Interviewer: A glutamate on one strand of our target, a DUF3870 domain-containing protein from Synergistota, meets both an arginine and a tyrosine of the starting nanobody.

The target is MSNYVKYPENSILIVGNSQTTSFNPINQQFGAFFISFILLKDSEEIIDCGVSMTLKVTERFVQEVFLGRRLVQDEEVIVSNVLTRYFGSSQKAIIAAYRDAIKKYKEVTALKKV

The nanobody starts as EVQLVESGGGLVQTGDSLRLSCAASGSIDGAIYQAWFRQAPGKQRELVARVYRGGFPLYADFAKVRFTISRDTAKQTVYLQMSSLRPEDTAVYYCAVKLGDKEYWGQGTQVTVSS

Here is the predicted structure of the unmutated complex.
Amino acid sequence: MSNYVKYPENSILIVGNSQTTSFNPINQQFGAFFISFILLKDSEEIIDCGVSMTLKVTERFVQEVFLGRRLVQDEEVIVSNVLTRYFGSSQKAIIAAYRDAIKKYKEVTALKKV
Amino acid sequence: EVQLVESGGGLVQTGDSLRLSCAASGSIDGAIYQAWFRQAPGKQRELVARVYRGGFPLYADFAKVRFTISRDTAKQTVYLQMSSLRPEDTAVYYCAVKLGDKEYWGQGTQVTVSS
């Protein structure tokens, strides 16, 4: 009951996955790297996100890159921020998972318009 | 039911600082964000800052340098620290909380910055 989140009915969950075939510590630790996004469907606004990372400080930093941004429209800014501010082994995995989420979002929204 | 009460507004001079507070009655556990907006005379209401779940702030461009949003989760209170105030910051400042499909608003607190 406490610590739950009640999301708007017009929100959706998109999970972006990173698939790497090289030795990557994240793959060995988690099996696969992924980012979960909660989006407002009509505006693309990212209102929450979760990252498959062990350290809270690292997860919080990555969340800061995404929260409040529009998933598709802000791609250049988001990718630039990751490339210029995240200096860790998961840098490419973050970008790959994010771009996978963009692909899935476009597929979901292309199926219907109201 | 959630009610929001802003405080800390007033008349100040250019260059002064002010801290606004917004306390919630009723539970805001599970809120997506707490936020500050402002509305100057003859202008549309505009976002000043939001703090998302987990404590992540988002600022309007005009607020990034001079304003800081923070919160005390135990008191269910969100703050806006305003520094280097200018006459153009004169507005009614509103607190908001997004909880599920509902967005709750306070009554607003007047901030007036004189030359």
């Amino acid at each position: 009951m406490s610590n739950y989140v009640k999301y708007p009915e017009n929100s959706i969950l998109i999970v972006g996955n990173s698939q790497t075939t090289s030795f990557n510590p994240i793959n060995q630790q988690f099996g696969a790297f992924f980012i979960s996004f909660i989006l407002l469907k009509d505006s693309e606004e990212i209102i929450d996100c979760g990252v498959s990372m062990t350290l809270k400080v690292t997860e919080r930093f990555v969340q800061e890159v995404f929260l409040g941004r529009r998933l598709v429209q802000d791609e250049e800014v988001i990718v630039s921020n990751v490339l210029t501010r995240y200096f860790g082994s998961s840098q490419k995995a973050i970008i790959a998972a994010y771009r996978d989420a963009i692909k899935k979002y476009k597929e979901v929204t292309a199926l219907k318009k109201v | 039911e959630v009610q929001l009460v802003e405080s800390g507004g007033g008349l100040v001079q250019t260059g002064d600082s002010l801290r606004l507070s917004c306390a919630a009655s009723g539970s805001i556990d599970g809120a997506i964000y707490q936020a500050w907006f402002r509305q100057a005379p003859g202008k549309q209401r505009e976002l000043v800052a939001r703090v998302y779940r987990g404590g992540f702030p988002l600022y309007a461009d005009f607020a990034k340098v001079r304003f800081t949003i923070s919160r005390d989760t135990a008191k269910q209170t969100v703050y806006l620290q305003m520094s280097s105030l200018r006459p153009e910051d004169t507005a009614v400042y509103y607190c908001a909380v997004k909880l599920g499909d509902k967005e709750y608003w306070g009554q607003g607190t007047q901030v007036t910055v004189s030359s």

How should we read the outcomes?

Designer: Structures and outcomes alike reflect a model's computed picture of the interface, with nothing measured. Numbering is sequential along each chain, not by antibody convention. That glutamate is target E45.

Interviewer: We begin with D29E and I32V in CDR1, and R50K and L58H in CDR2. D29 grazes the target's N-terminus, I32 rests against its Y7, P8 and I47, R50 pairs with its E45, and L58 brushes its G68. Is affinity likely to rise or fall?

Designer: It is predicted to rise sharply, making this the parent sequence. H58 settles against target G68, K50 keeps the salt bridge, V32 retains P8 and I47, and E29 stays peripheral. A snugger fit may explain it, but no mutation is isolated.

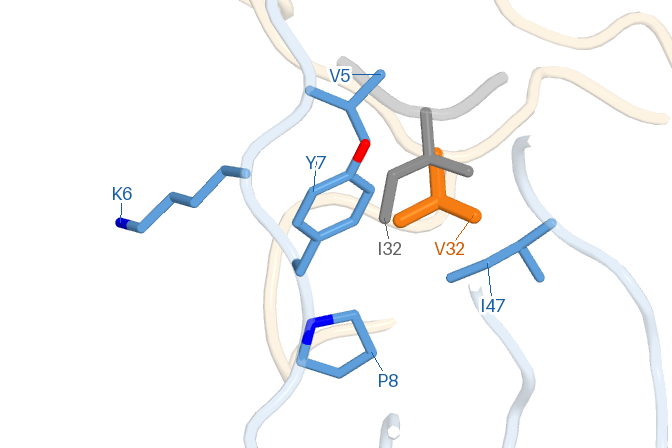
Binder I32V near target Y7, P8 and I47, with the old side chain gray, the new orange and the target blue. In every panel, a dashed line is a polar contact in that particular model; the description keeps to bonds found in a majority of the models.

Interviewer: Next, Y33R, R53Q and F56W. Y33 skims target E45, R53 contacts its N3 and V5 and pairs with D48, and F56 lies against its R60, Q63, E64 and L67. What happens to affinity?

Designer: The prediction lowers it. R33 gains a salt bridge to target E45, but Q53 loses the one to D48, and W56 loses E64. Those losses probably outweigh the gain.

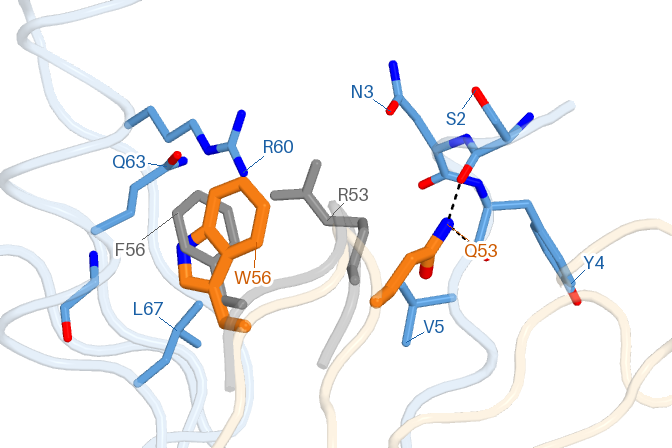
F56W and R53Q near target V5, R60, Q63 and L67.

Interviewer: If I introduce K50R, H58L and L99I, does binding go down? K50 pairs with target E45, H58 meets its G68, and L99, in CDR3, has no consistent partner.

Designer: Yes, predicted binding drops steeply, and the model cannot place the nanobody reliably. Two mutations restore starting residues, so K50 or H58 may underlie the earlier gain.

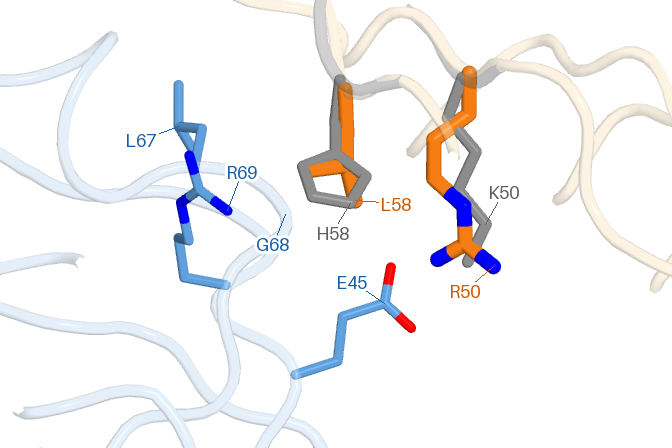
H58L and K50R near target E45 and G68.

Interviewer: Do Y33F, P57A and G100V compromise recognition? Y33 and P57 graze target E45 and E64 respectively, and G100 hydrogen-bonds to target K6, backbone to backbone.

Designer: Yes, severely in the prediction, with no dependable docking. Branched valine might distort that backbone pairing.

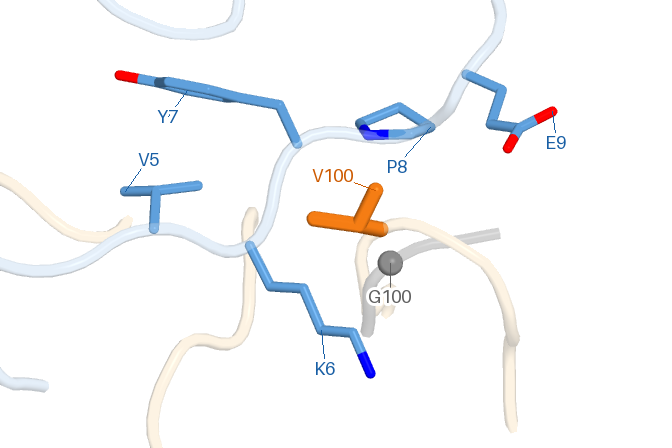
G100V near target K6 and P8.

Interviewer: Now K50R and H58L, facing target E45 and G68, join D101P. D101 touches target P8 and bonds to E9's backbone, despite E9's like charge. Does this at least match the parent sequence?

Designer: No, it is predicted to fall far short, with no settled placement. Proline restricts the backbone, but the other two mutations have already accompanied a large loss without it.

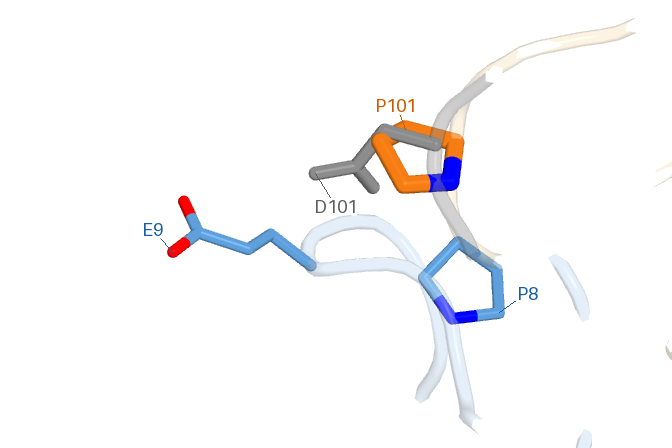
D101P near target P8 and E9.

Interviewer: Is binding worse after A31P, R53I and F56Y? A31 brushes target V5, R53 pairs with its D48, and F56 covers its helix around Q63.

Designer: Yes, it is modelled as worse. Y56 gains a hydrogen bond to target Q63 and I53 touches V5 and Y7, but the D48 bridge goes, as do the backbone bonds from binder G30 and G100 to target K6. P31 has no lasting contact and may reshape CDR1.

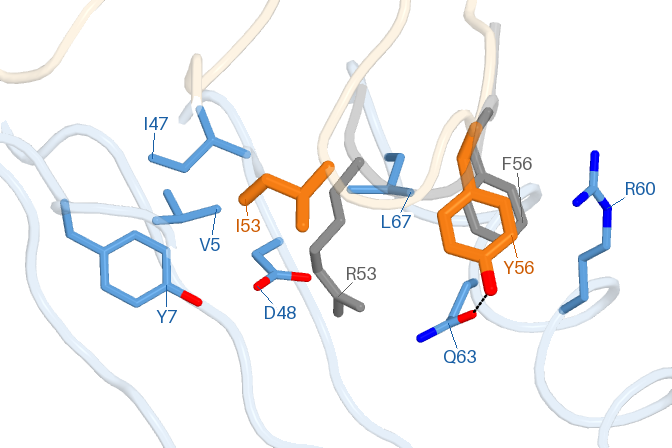
F56Y and R53I near target V5, D48 and Q63.

Interviewer: Would E29I, Y33I and R53M gain or lose affinity? E29 skims target S2 and Y4, Y33 skims its E45, and R53 bridges to its D48.

Designer: A large loss is expected, and the binding position becomes uncertain. Methionine approximates arginine's reach without its charge, which may contribute.

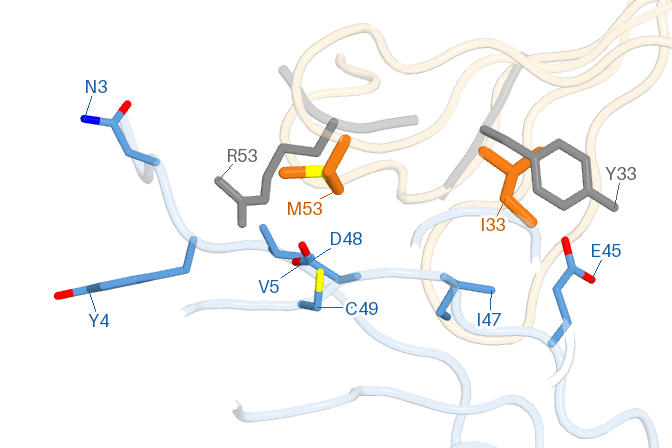
R53M and Y33I near target E45 and D48.

Interviewer: What do V32I, Q34T, P57A and H58L do to affinity? V32 touches target P8 and I47, Q34 has no regular partner, P57 grazes target E64, and H58 meets its G68.

Designer: They lower it greatly in the model, leaving no trustworthy complex. H58L recurs, so I suspect polar histidine suits that target loop better than leucine.

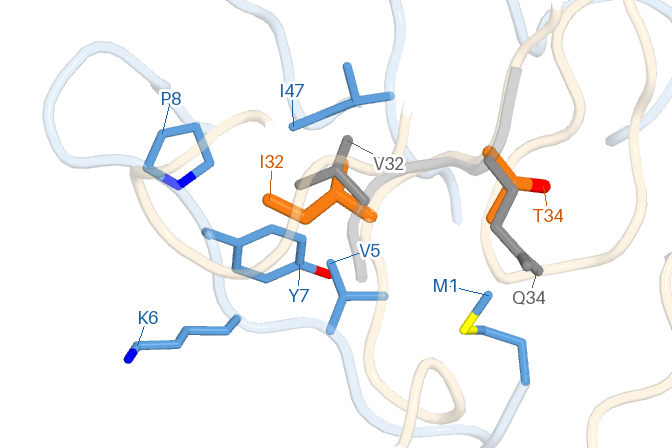
V32I and Q34T near target P8 and I47.

Interviewer: With G30A, G54R, P57T and G100R, does binding drop? The backbones of G30 and G100 bond to target K6, G54's bonds to its R60, and P57 brushes its E64.

Designer: Yes, the predicted drop is large, and docking is unresolved. The new arginines could be repelled by the target's positive K6 and R60.

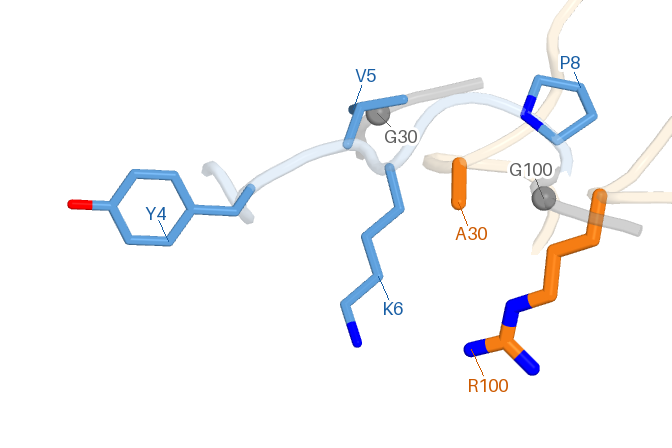
G100R and G30A near target Y4, K6 and P8.

Interviewer: Does recognition suffer with G30A, Y52P and F56Y? G30 bonds to target K6 and F56 covers the helix. Y52 hydrogen-bonds to target E45 while leaning on I47, L67 and G68.

Designer: Yes, heavily by prediction, with no credible arrangement. Proline has neither tyrosine's hydroxyl nor its broad ring, so Y52P is a plausible cause.

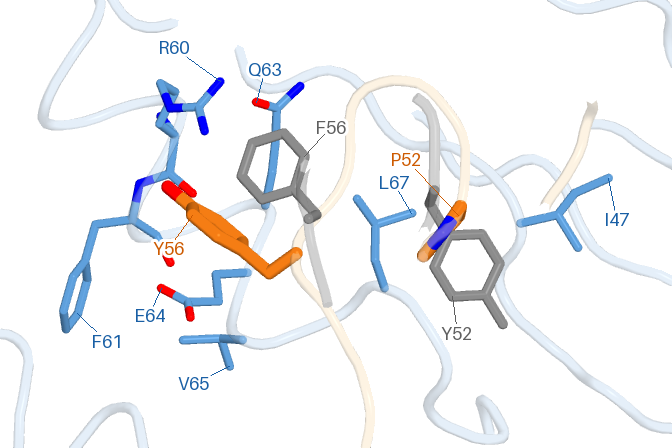
F56Y and Y52P near target I47, Q63 and L67.

Interviewer: Take G30I, F56I and G100A. Both glycines bond to target K6's backbone, and F56 spans its R60, Q63, E64 and L67. Does this reach the parent sequence's level?

Designer: Yes, it is predicted to surpass it, and becomes the parent sequence. I30 keeps its backbone bond, and it and A100 both nestle against target K6, though position 100's bond goes. I56 gives up target R60, and binder V32 picks up target V5. Added nonpolar contact may be what helps.

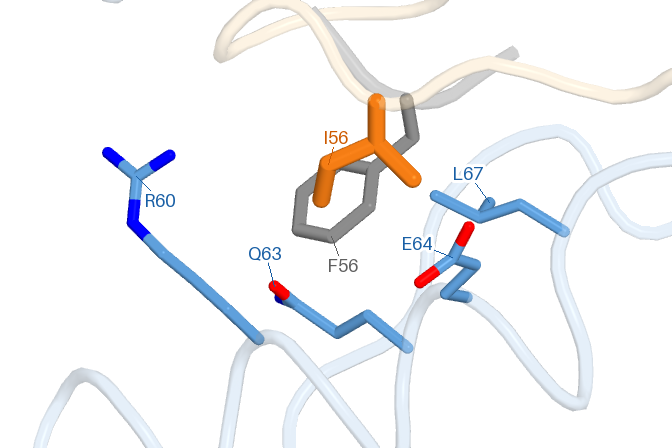
F56I near target R60, Q63, E64 and L67.

Interviewer: Is it a poorer binder after G54R, H58Y and D101N? G54 bonds to target R60. H58 now bonds to target L67's backbone and touches G68 and R69. D101 lies against target P8 and E9.

Designer: Yes, much poorer as modelled. N101 keeps its contacts without the charge conflict, but R54 and Y58 lose their hydrogen bonds. I30's bond and A100's contact with target K6 vanish too. Those losses probably dominate.

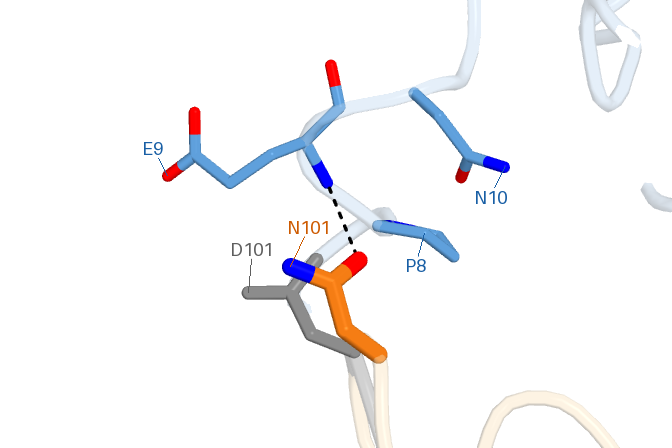
D101N near target P8 and E9.

Interviewer: Is a gain or loss likelier with R53L, P57Y and D101M? R53 pairs with target D48, P57 skims its E64, and D101 bonds to its E9 backbone.

Designer: A large predicted loss, without a reliable binding mode. Every replacement of R53 has removed its charge and accompanied a decline, suggesting the bridge matters.

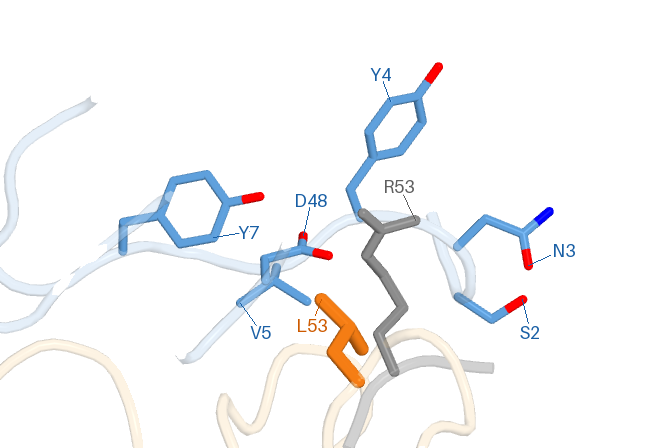
R53L near target V5 and D48.

Interviewer: How do K50N, Y52F, G54R and A100K affect affinity? K50 and Y52 engage target E45, G54 bonds to its R60, and A100 touches its K6.

Designer: Computed affinity falls a long way, and placement is doubtful. Likely reasons are that target E45 loses both its charged partner and its hydroxyl donor, while new positive charges approach R60 and K6.

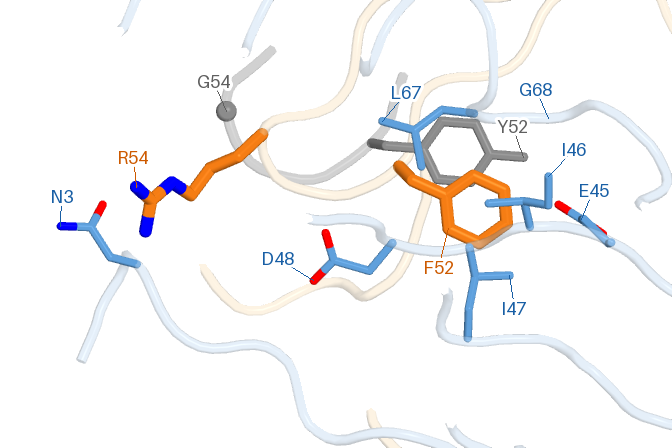
Y52F and G54R near target E45, I47 and L67.

Interviewer: If I make I56L, K98L and A100G, does binding decrease? I56 contacts target Q63, E64 and L67, K98 grazes its P8, and A100 rests on its K6.

Designer: No, predicted binding goes up, and this becomes the parent sequence. L56 reaches target R60 as well, and binder H58 tightens against target L67. Yet L98 has no stable contact, G100 only brushes the target, I30 keeps just its backbone bond, and G54 loses its bond. Leucine may fit the helix better, but the contacts only partly explain this.

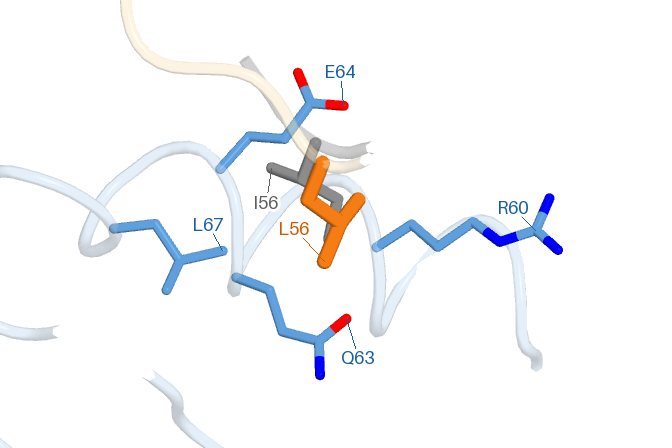
I56L near target R60, Q63, E64 and L67.

Interviewer: Do P57T, L98F and D101F impair recognition? P57 now rests against target E64, L98 lacks a partner, and D101 bonds to target E9's backbone.

Designer: Yes, greatly in the prediction, and no convincing complex emerges. Losing proline's rigidity or crowding CDR3 with aromatic rings could be responsible.

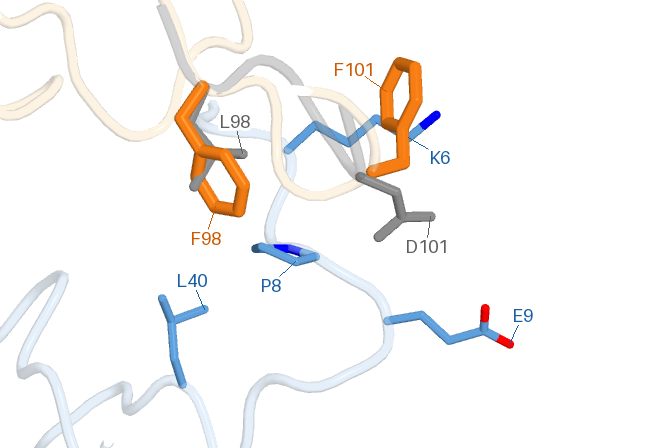
D101F and L98F near target K6, P8 and E9.

Interviewer: Which design comes out best?

Designer: The one from round fifteen, predicted to bind far better than the start, with a confidently modelled interface. It carries D29E, G30I, I32V, R50K, F56L, L58H and K98L.

Its sequence is EVQLVESGGGLVQTGDSLRLSCAASGSIEIAVYQAWFRQAPGKQRELVAKVYRGGLPHYADFAKVRFTISRDTAKQTVYLQMSSLRPEDTAVYYCAVLLGDKEYWGQGTQVTVSS

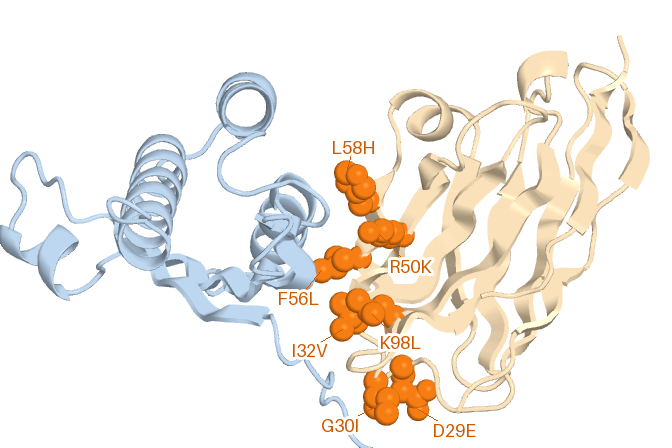
The final complex, target pale blue and binder pale orange, with side chains changed from the start as orange spheres.

Interviewer: What does this target want from a binder?

Designer: Mutations always come in groups, so individual preferences are inferred. The predictions favor CDR2 carrying the interface: positive K50 and R53 for target E45 and D48, and Y52 offering a hydroxyl to E45 and a ring to I47. They favor aliphatic leucine at 56 and proline at 57 against the target helix, and histidine at 58 bonding to target L67's backbone.

In CDR1, they favor I30 bonding to target K6's backbone and compact V32 against target P8 and I47. In CDR3, they favor a tiny residue at 100 and keeping D101's bond to target E9's backbone.

They disfavor neutralizing binder position 53, replacing Y52 or H58, enlarging 56 to tyrosine or tryptophan, and putting bulky positive side chains at 54 or 100, beside the target's own positive charges.